Fitting a helical minibinder to a pRiA4b Orf3-like protein

The site on this target, a plasmid pRiA4b Orf3-like domain-containing protein from Halobacteria, mixes aromatic and aliphatic side chains with charged groups and loop backbone. A binder has to cover the greasy parts without stranding charges or hydrogen-bonding groups away from water. Every structure here is computed, and every effect comes from judging a predicted interface, with nothing measured.

Target sequence: MTSYRFRVWLLPNPPLEFEPESEVWRDIEVDGSQTLADFHEGIFEAFERWETHAYAFRTRDEHGIATRSYVHPQMYSGDQSWPPMDDEDIDQFIEQAVPDDVPEEAKDRFRDIRKNPPDEGNAAETTIDDLDLEQSQSLFYEFDFGDGWEHHIELQEIREGSLDSEPVVVDEQGDAPPQYPEYDE

Starting binder, 67 residues in two helices: MEDEEELEEELIRLLFKLKNFQIIYRFAKDTGNSDPLEKEIRKVIRRLAKEIQEMMKELERFEERRR

Predicted structure:
């Protein structure tokens, strides 16, 4: 039986004028038998959010390319979640939907990913133990795909024993921004 | 024919579009000098994310009524 201590950084979000002078983070302990949906609830509460949105956890390779995603249960469609695209569909999307001045490098990377998309999992059916994480390994979490609140997660400690509670904040730094920043009128 | 099934089918279509735009947004952001492009793509992402959120809330209402 295993429990885990993660540090979750809330990354800057300049479009919403969130650019803190110091890092904003929460340390959260999670039991190995708890799901990524449970972990999401811990993060949601740790950053004082109140309205639900779609979310995703993602693993990334050394180049920053997503290798696997674990999504909100309502976003998960089994084999229909991440269907690959053929060349014709890719070319049509780029021609019709992507602005002309997007660099060709970005379009080429898009082609590569859409031909061989990463696997997608259901956050409610994936436990922390299922991730088979190693110390110092990173995970990424995005909350609200419209506002794009991005979080970097790093495994700080793997501990023997179980945690007999919901995910719990055990340390913190910095103030959480409001979920919906207000502007001067 | 169930309104729930139509919502689920539409949600799948919107998620497919969202994923394509998220990938392009990420790669445009990674090229480091694309502020106008990011704003254009981000507007589409915001609209899709809002529609998806609303559909997810409706689907939750169907699930609650089954109880």
């Amino acid at each position: 039986m295993t429990s885990y201590r993660f540090r979750v950084w809330l990354l800057p979000n300049p479009p919403l004028e969130f650019e803190p002078e110091s890092e904003v983070w929460r340390d959260i302990e999670v039991d190995g038998s708890q799901t990524l949906a449970d972990f999401h609830e811990g993060i949601f509460e740790a950053f004082e959010r109140w309205e639900t949105h779609a979310y995703a956890f993602r693993t990334r390779d050394e180049h920053g390319i997503a290798t696997r995603s674990y999504v909100h249960p309502q976003m998960y469609s089994g084999d229909q979640s991440w269907p690959p695209m053929d060349d014709e569909d890719i070319d049509q999307f780029i021609e019709q939907a992507v602005p002309d001045d997007v660099p060709e490098e970005a379009k080429d990377r898009f082609r590569d990913i859409r031909k061989n998309p990463p696997d997608e999992g259901n956050a409610a059916e994936t436990t922390i133990d299922d991730l088979d994480l190693e110390q110092s390994q990173s995970l990424f979490y995005e909350f609200d795909f419209g506002d794009g609140w991005e979080h970097h997660i790093e495994l700080q400690e793997i501990r023997e024993g179980s945690l007999d509670s919901e995910p719990v904040v055990v340390d913190e730094q910095g103030d959480a921004p409001p979920q919906y920043p207000e502007y001067d009128e | 024919m169930e309104d729930e099934e139509e919502l689920e089918e539409e949600l799948i279509r919107l998620l497919f579009k969202l994923k394509n735009f998220q990938i392009i947004y990420r790669f445009a952001k990674d090229t480091g000098n694309s502020d106008p492009l990011e704003k254009e793509i981000r507007k589409v992402i915001r609209r899709l994310a809002k529609e998806i959120q609303e559909m997810m809330k409706e689907l939750e209402r169907f699930e609650e009524r089954r109880r």

Each variant is built on the baseline, the best design so far, and compared with it. Mutated positions always belong to the binder.

The first variant has N to M at position 20 and F to I at position 27, both in the first helix. N20 touches target F93 and F110 and hydrogen-bonds to R114, while F27 lies against target I65, A106, R109, F110 and I113. The prediction for this pair is that binding is down. M20 adds target W82 but gives up the hydrogen bond, and I27 misses I65. Isoleucine may be too small for the ring's space, though neither mutation is isolated. The baseline stays.

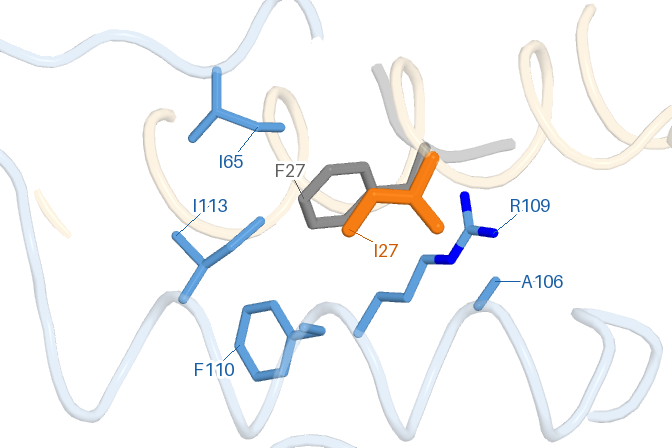
F to I at position 27 near target I65, A106, R109, F110 and I113, with the old side chain gray, the new one orange and target residues blue. Throughout, dashed lines are the polar contacts of just the one model drawn; the discussion ignores those that don't recur across predictions.

Next come L to Q at position 18 and L to I at position 59. L18, in the first helix, rests on target F145, and L59, in the second, grazes target Q74. Following these mutations, the complex is predicted to be far less stable. No reliable placement emerges, so contacts cannot explain the loss, although a polar amide is plausibly a poor partner for an aromatic ring.

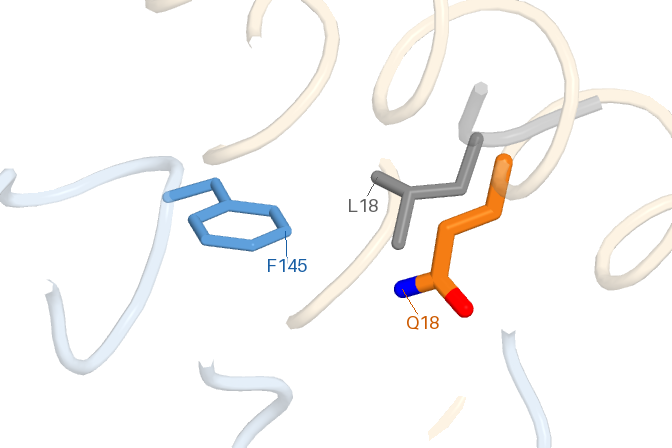
L to Q at position 18, with target F145.

Another variant pairs L to W at position 18, beside target F145, with E to D at position 63, which has no lasting target contact. The modelled hold on the target is looser. W18 still meets F145, but binder R26, R42 and M56 lose hydrogen bonds involving backbone. The bulky indole may nudge the helices out of place.

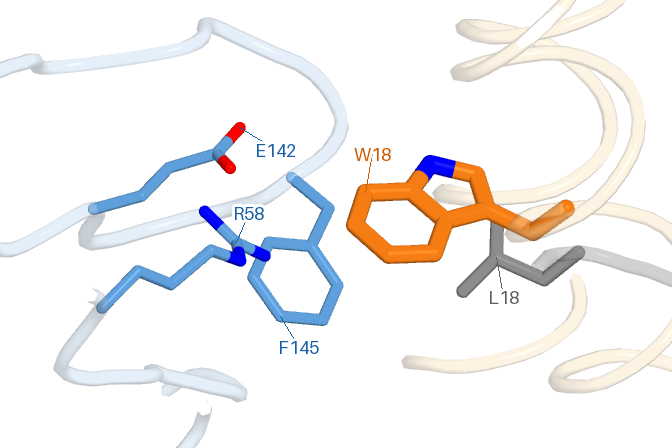
L to W at position 18, with target R58, E142 and F145.

The mutations now are K to R at position 19, I to L at position 23 and Q to D at position 53. K19 touches target W82, bonds to the S81 backbone and forms a salt bridge with E120. I23 meets target W82, F110 and I113, and Q53 bonds to target H53 and the T52 backbone. The computed call is that binding is about flat. R19 and L23 preserve those contacts, while D53 keeps H53 and bonds to the target A54 backbone, close to the like charge of D144. Retained partners may explain the tie, and the baseline stands.

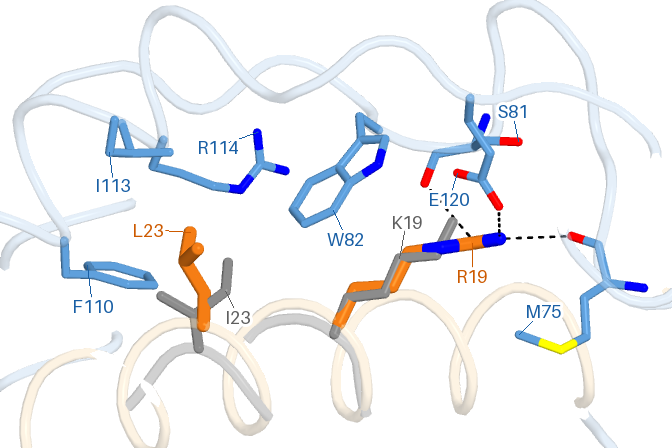
K to R at position 19 and I to L at position 23, with target M75, S81, W82, F110, I113 and E120.

The next set is R to D at position 26, L to A at position 37 and E to R at position 60. R26 bonds to the target G64 backbone and sits near the like charge of target R60. L37 touches target P99, D101 and V102, and E60 skims target Q74. With these, the complex is predicted to be more stable. D26 has no persistent contact, A37 keeps the same neighbours, and the binder's new R60 only brushes the target. Binder I24 gains target F93 and A106. Relieved repulsion and a closer seat on the loop are both possible causes. All three mutations enter the baseline.

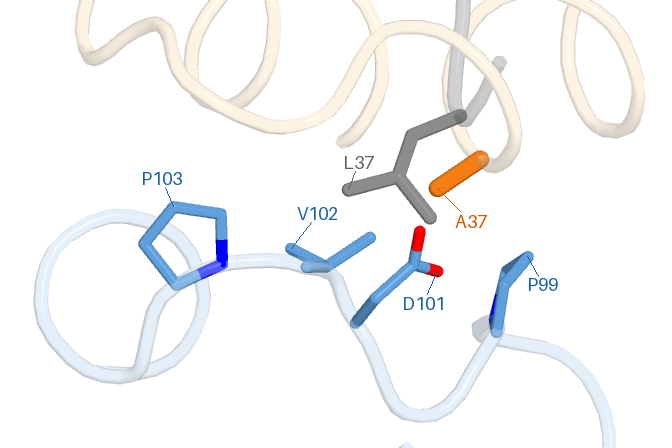
L to A at position 37, with target P99, D101, V102 and P103.

On this baseline come L to V at position 18, against target F145, and N to I at position 20, against target F93, F110 and R114. The expected hold is much looser, and the model finds no dependable arrangement. Both replacements branch at the beta carbon, which may suit the helix and its packing poorly, but no contacts confirm this.

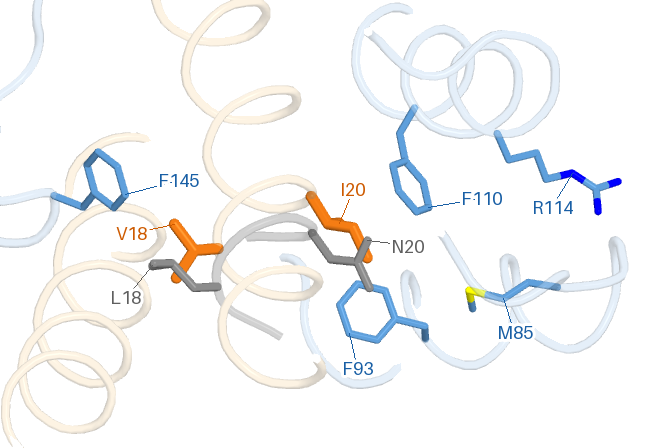
N to I at position 20 and L to V at position 18, with target M85, F93, F110, R114 and F145.

L to Q at position 18 returns, now with F to A at position 21. The old residues cover target F145 and target F93 and A97, respectively. Predicted binding is down. Q18 still reaches F145, but A21 hardly meets F93, and binder I24 and F27 also shed contacts. Lost hydrophobic cover is a likely cause, with the share of each mutation unknown.

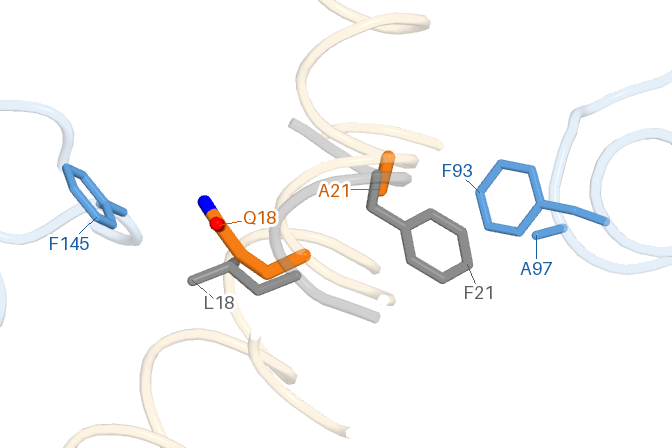
F to A at position 21 and L to Q at position 18, with target F93, A97 and F145.

A further variant has L to M at position 18, N to Q at position 20 and I to L at position 45. L18 lies on target F145, I45 just reaches it, and N20 meets target F93, F110 and R114. The modelled complex is about equally stable. M18 and Q20 keep the old partners, and L45 remains marginal. Methionine seems an adequate stand-in, being nonpolar and close to leucine in size. Nothing is carried forward.

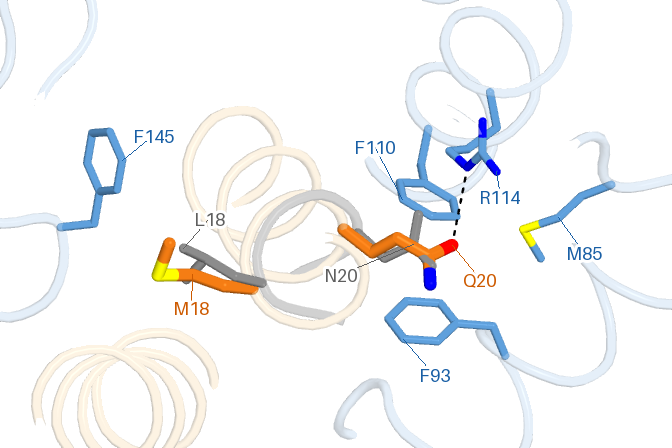
N to Q at position 20 and L to M at position 18, with target M85, F93, F110, R114 and F145.

Next are E to L at position 10, K to R at position 19 and R to K at position 46. E10 has no regular target partner, K19 engages target S81, W82 and E120, and R46 lies against target G146. The computed hold is far looser, and the binder sits differently. R19 keeps its partners, L10 has none, and K46 loses G146. That loss may matter, but the altered placement makes blame uncertain.

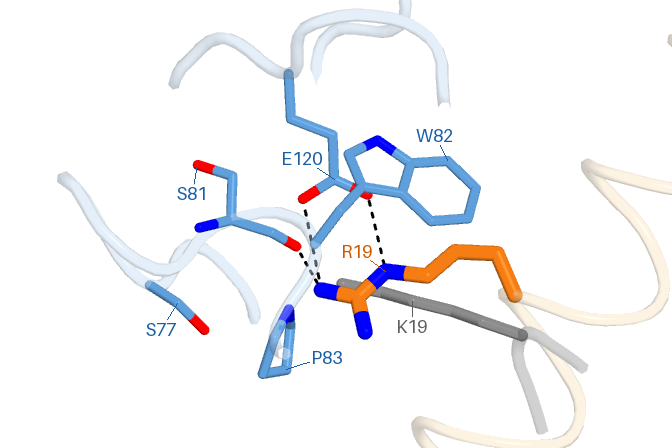
K to R at position 19, with target S77, S81, W82, P83 and E120.

N to M at position 20 is now paired with I to L at position 24. N20 meets target F93, F110 and R114, and I24 meets target F93, V98, V102, A106 and F110. The prediction is that binding is up. M20 spreads across target W82, M85, F93 and F110, while L24 keeps V98, V102 and F110. Binder D26 also forms a salt bridge with target R60. A flexible nonpolar chain plausibly suits this aromatic cluster, but M20 also appeared in a losing variant, so its value seems to depend on its neighbours. Both mutations join the baseline.

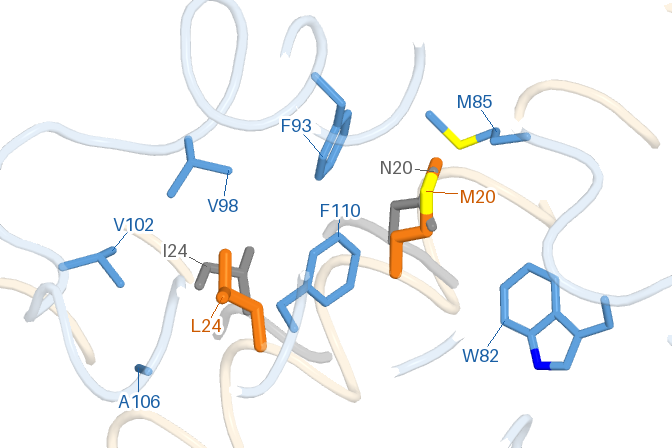
I to L at position 24 and N to M at position 20, with target W82, M85, F93, V98, V102 and F110.

Then come Q to H at position 22 and A to Q at position 28. Q22 lightly touches target R58, E142 and F145, and A28 lightly touches target A106. Following these mutations, predicted stability falls sharply. H22 settles against F145 and Q28 brushes target V102, P103 and A106, while binder P36 and R60 lose target D101 and T52. Crowding is possible, but these modest shifts do not account for so large a drop.

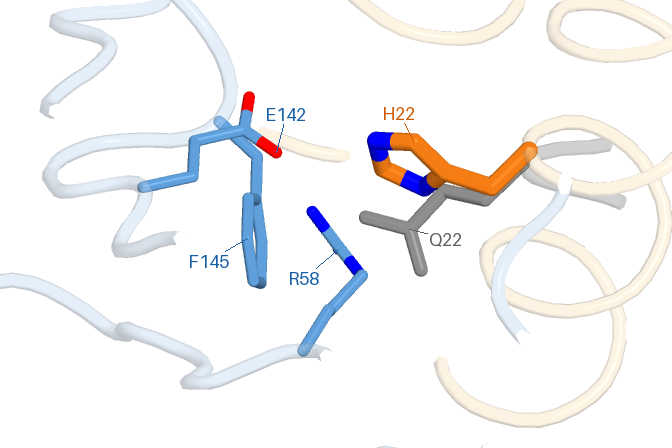
Q to H at position 22, with target R58, E142 and F145.

This variant has D to H at position 26, E to T at position 40 and L to M at position 59. D26 pairs with target R60 and bonds to the A66 backbone, E40 touches target P99, and L59 grazes target Q74. The modelled hold is much looser. T40 and M59 keep their neighbours, but H26 trades both polar links for contact with target I65. Removing the negative charge opposite an arginine is a likely contributor.

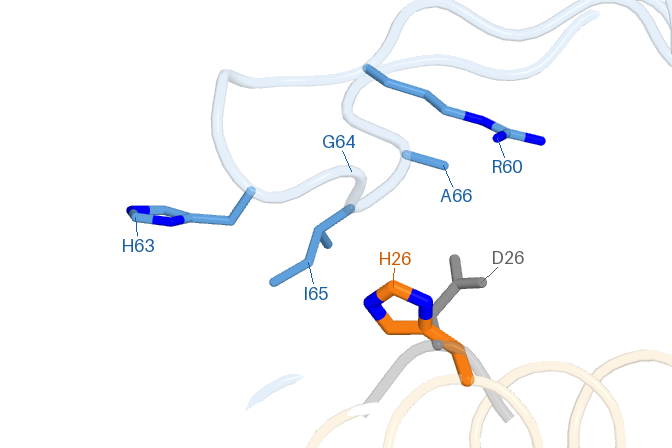
D to H at position 26, with target R60, H63, G64, I65 and A66.

K to R at position 19 is tried with K to R at position 29. In this baseline K19 bonds to target S77 and the M75 backbone, touches W82 and pairs with E120, while K29 has no settled partner. Computed binding is down. R19 keeps the salt bridge but loses S77, binder M20 slips off target W82, and R29 stays unengaged. The larger head group may fit less well here, although it was tolerated in an earlier combination.

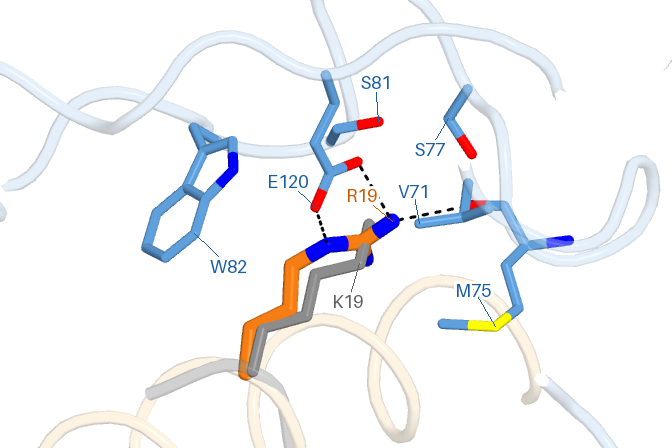
K to R at position 19, with target M75, S77, S81, W82 and E120.

In the second helix, the mutations are P to A at position 36, against target D101, and Q to L at position 53, bonded to target T52 and H53. The complex is predicted to be far less stable. A36 retains D101, but L53 scarcely reaches H53, and binder M56 and R60 lose target A54 and T52. Leucine's inability to make side-chain hydrogen bonds probably loosens this end of the helix.

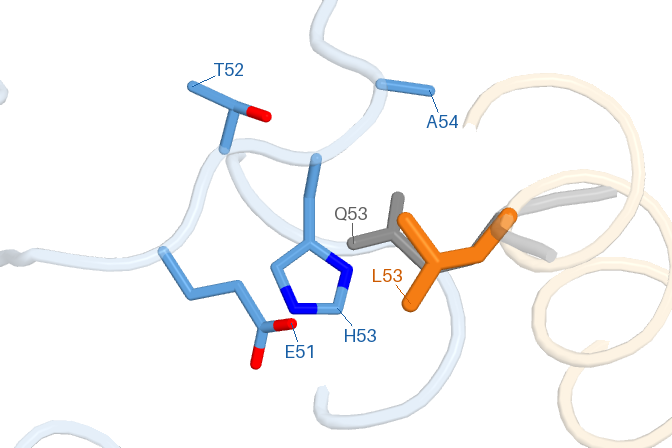
Q to L at position 53, with target E51, T52, H53 and A54.

Next come K to L at position 19, Q to V at position 53 and L to I at position 59. K19 engages target M75, S77, W82 and E120, Q53 bonds to target T52 and H53, and L59 skims target Q74. The expected hold is far looser, with no trustworthy placement. Stripping polar anchors from both helices is a reasonable explanation, but there are no contacts to check.

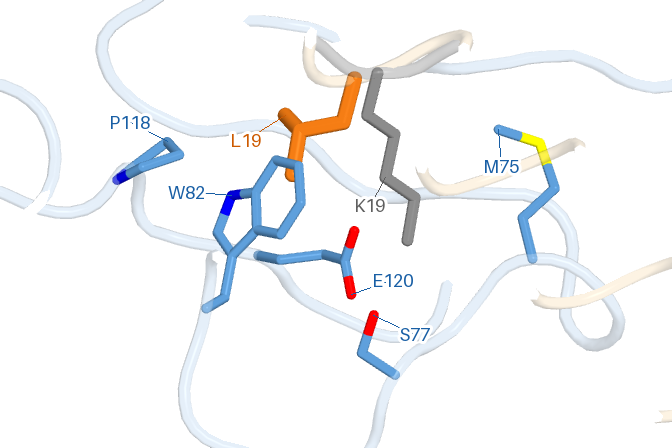
K to L at position 19, laid onto the earlier design's pose, with target M75, S77, W82, P118 and E120.

Another pair is S to N at position 34 and R to M at position 42. S34, in the connecting loop, touches target P103, and R42 bonds to the backbone of target F145 and G146. Predicted binding is about flat. N34 adds a hydrogen bond to the target D101 backbone, while M42 makes no lasting contact. Gain and loss may cancel, or both may be minor. The baseline is kept.

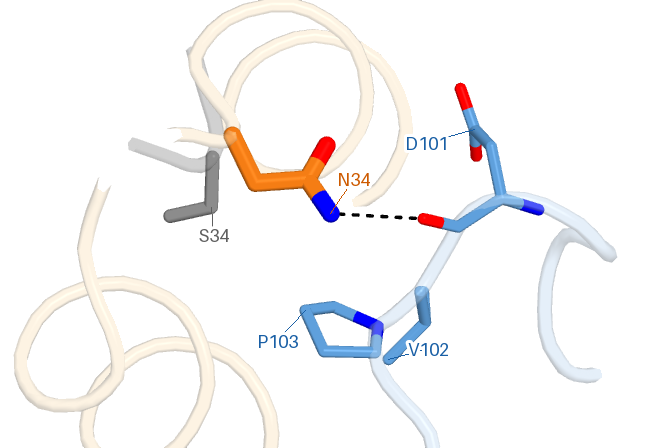
S to N at position 34, with target D101, V102 and P103.

The next variant combines E to L at position 10, K to F at position 17 and Q to D at position 53. E10 is unengaged, K17 just reaches target F93, and Q53 bonds to target T52 and H53. The modelled complex is about as stable as before. L10 stays free, F17 rests on F93, and D53 again bonds to H53 and the target A54 backbone near D144. Aspartate seems to preserve the polar anchor, and the added ring brings no evident net gain. The baseline is unchanged.

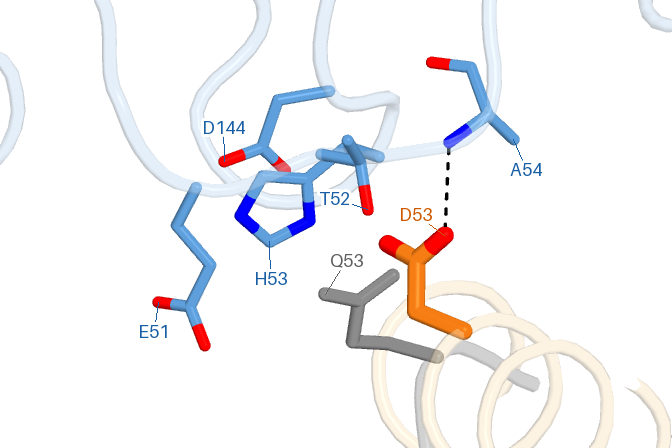
Q to D at position 53, with target E51, T52, H53, A54 and D144.

Now come M to Q at position 56, which lies against target A54, H72 and Q74, and L to T at position 59, at the edge of Q74. The computed hold is much looser. Q56 only brushes target T52 and Q74, T59 loses touch, and distant binder D26 loses its salt bridge. Nonpolar bulk here may help seat the whole binder.

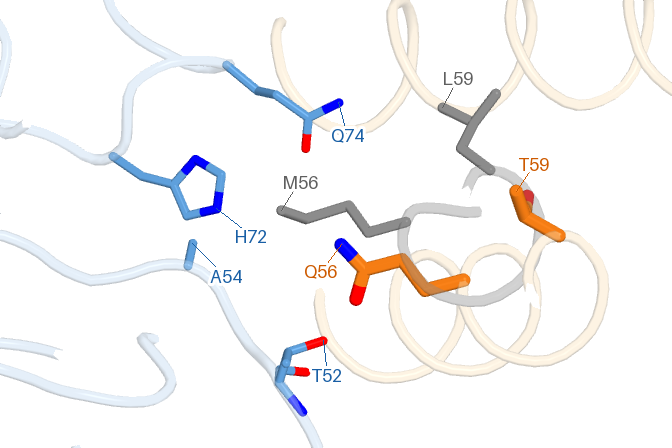
M to Q at position 56 and L to T at position 59, with target T52, A54, H72 and Q74.

The best design overall carries M20, L24, D26, A37 and R60. It is predicted to bind far better than the start, and its interface is modelled with confidence.

Final sequence: MEDEEELEEELIRLLFKLKMFQILYDFAKDTGNSDPAEKEIRKVIRRLAKEIQEMMKELRRFEERRR

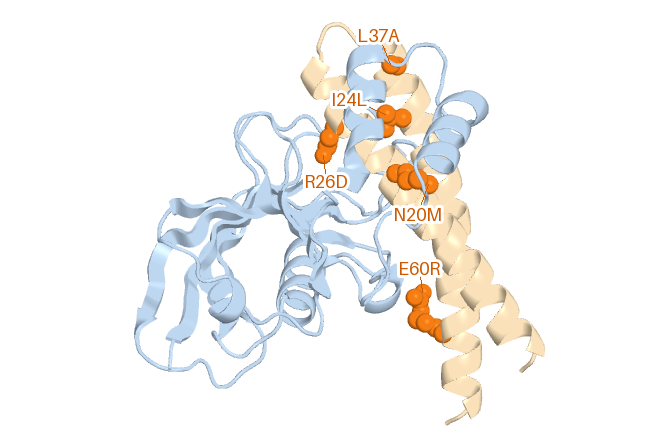
The final complex, with the target pale blue, the binder pale orange and the side chains that differ from the start as orange spheres.

For this target, the predictions favor a hydrophobic first helix. Binder M20, F21, I23, L24 and F27 cover the surface around target W82, F93, V98 and F110, and position 18 suits leucine or methionine against target F145. On the second helix they favor a small residue at 37, in the combination tried, and methionine at 56 against target A54, H72 and Q74. The favored polar anchors are lysine at 19 for target E120, aspartate at 26 for target R60, and glutamine or aspartate at 53 for target H53.

The predictions disfavor shrinking the rings at 21 and 27, placing polar, beta-branched or very large residues at 18, making 19 or 53 nonpolar, and enlarging 22 and 28 together. Every variant that replaces binder L59 also fares much worse, despite that residue's slight contact. Because mutations always come in groups, these preferences remain inferences.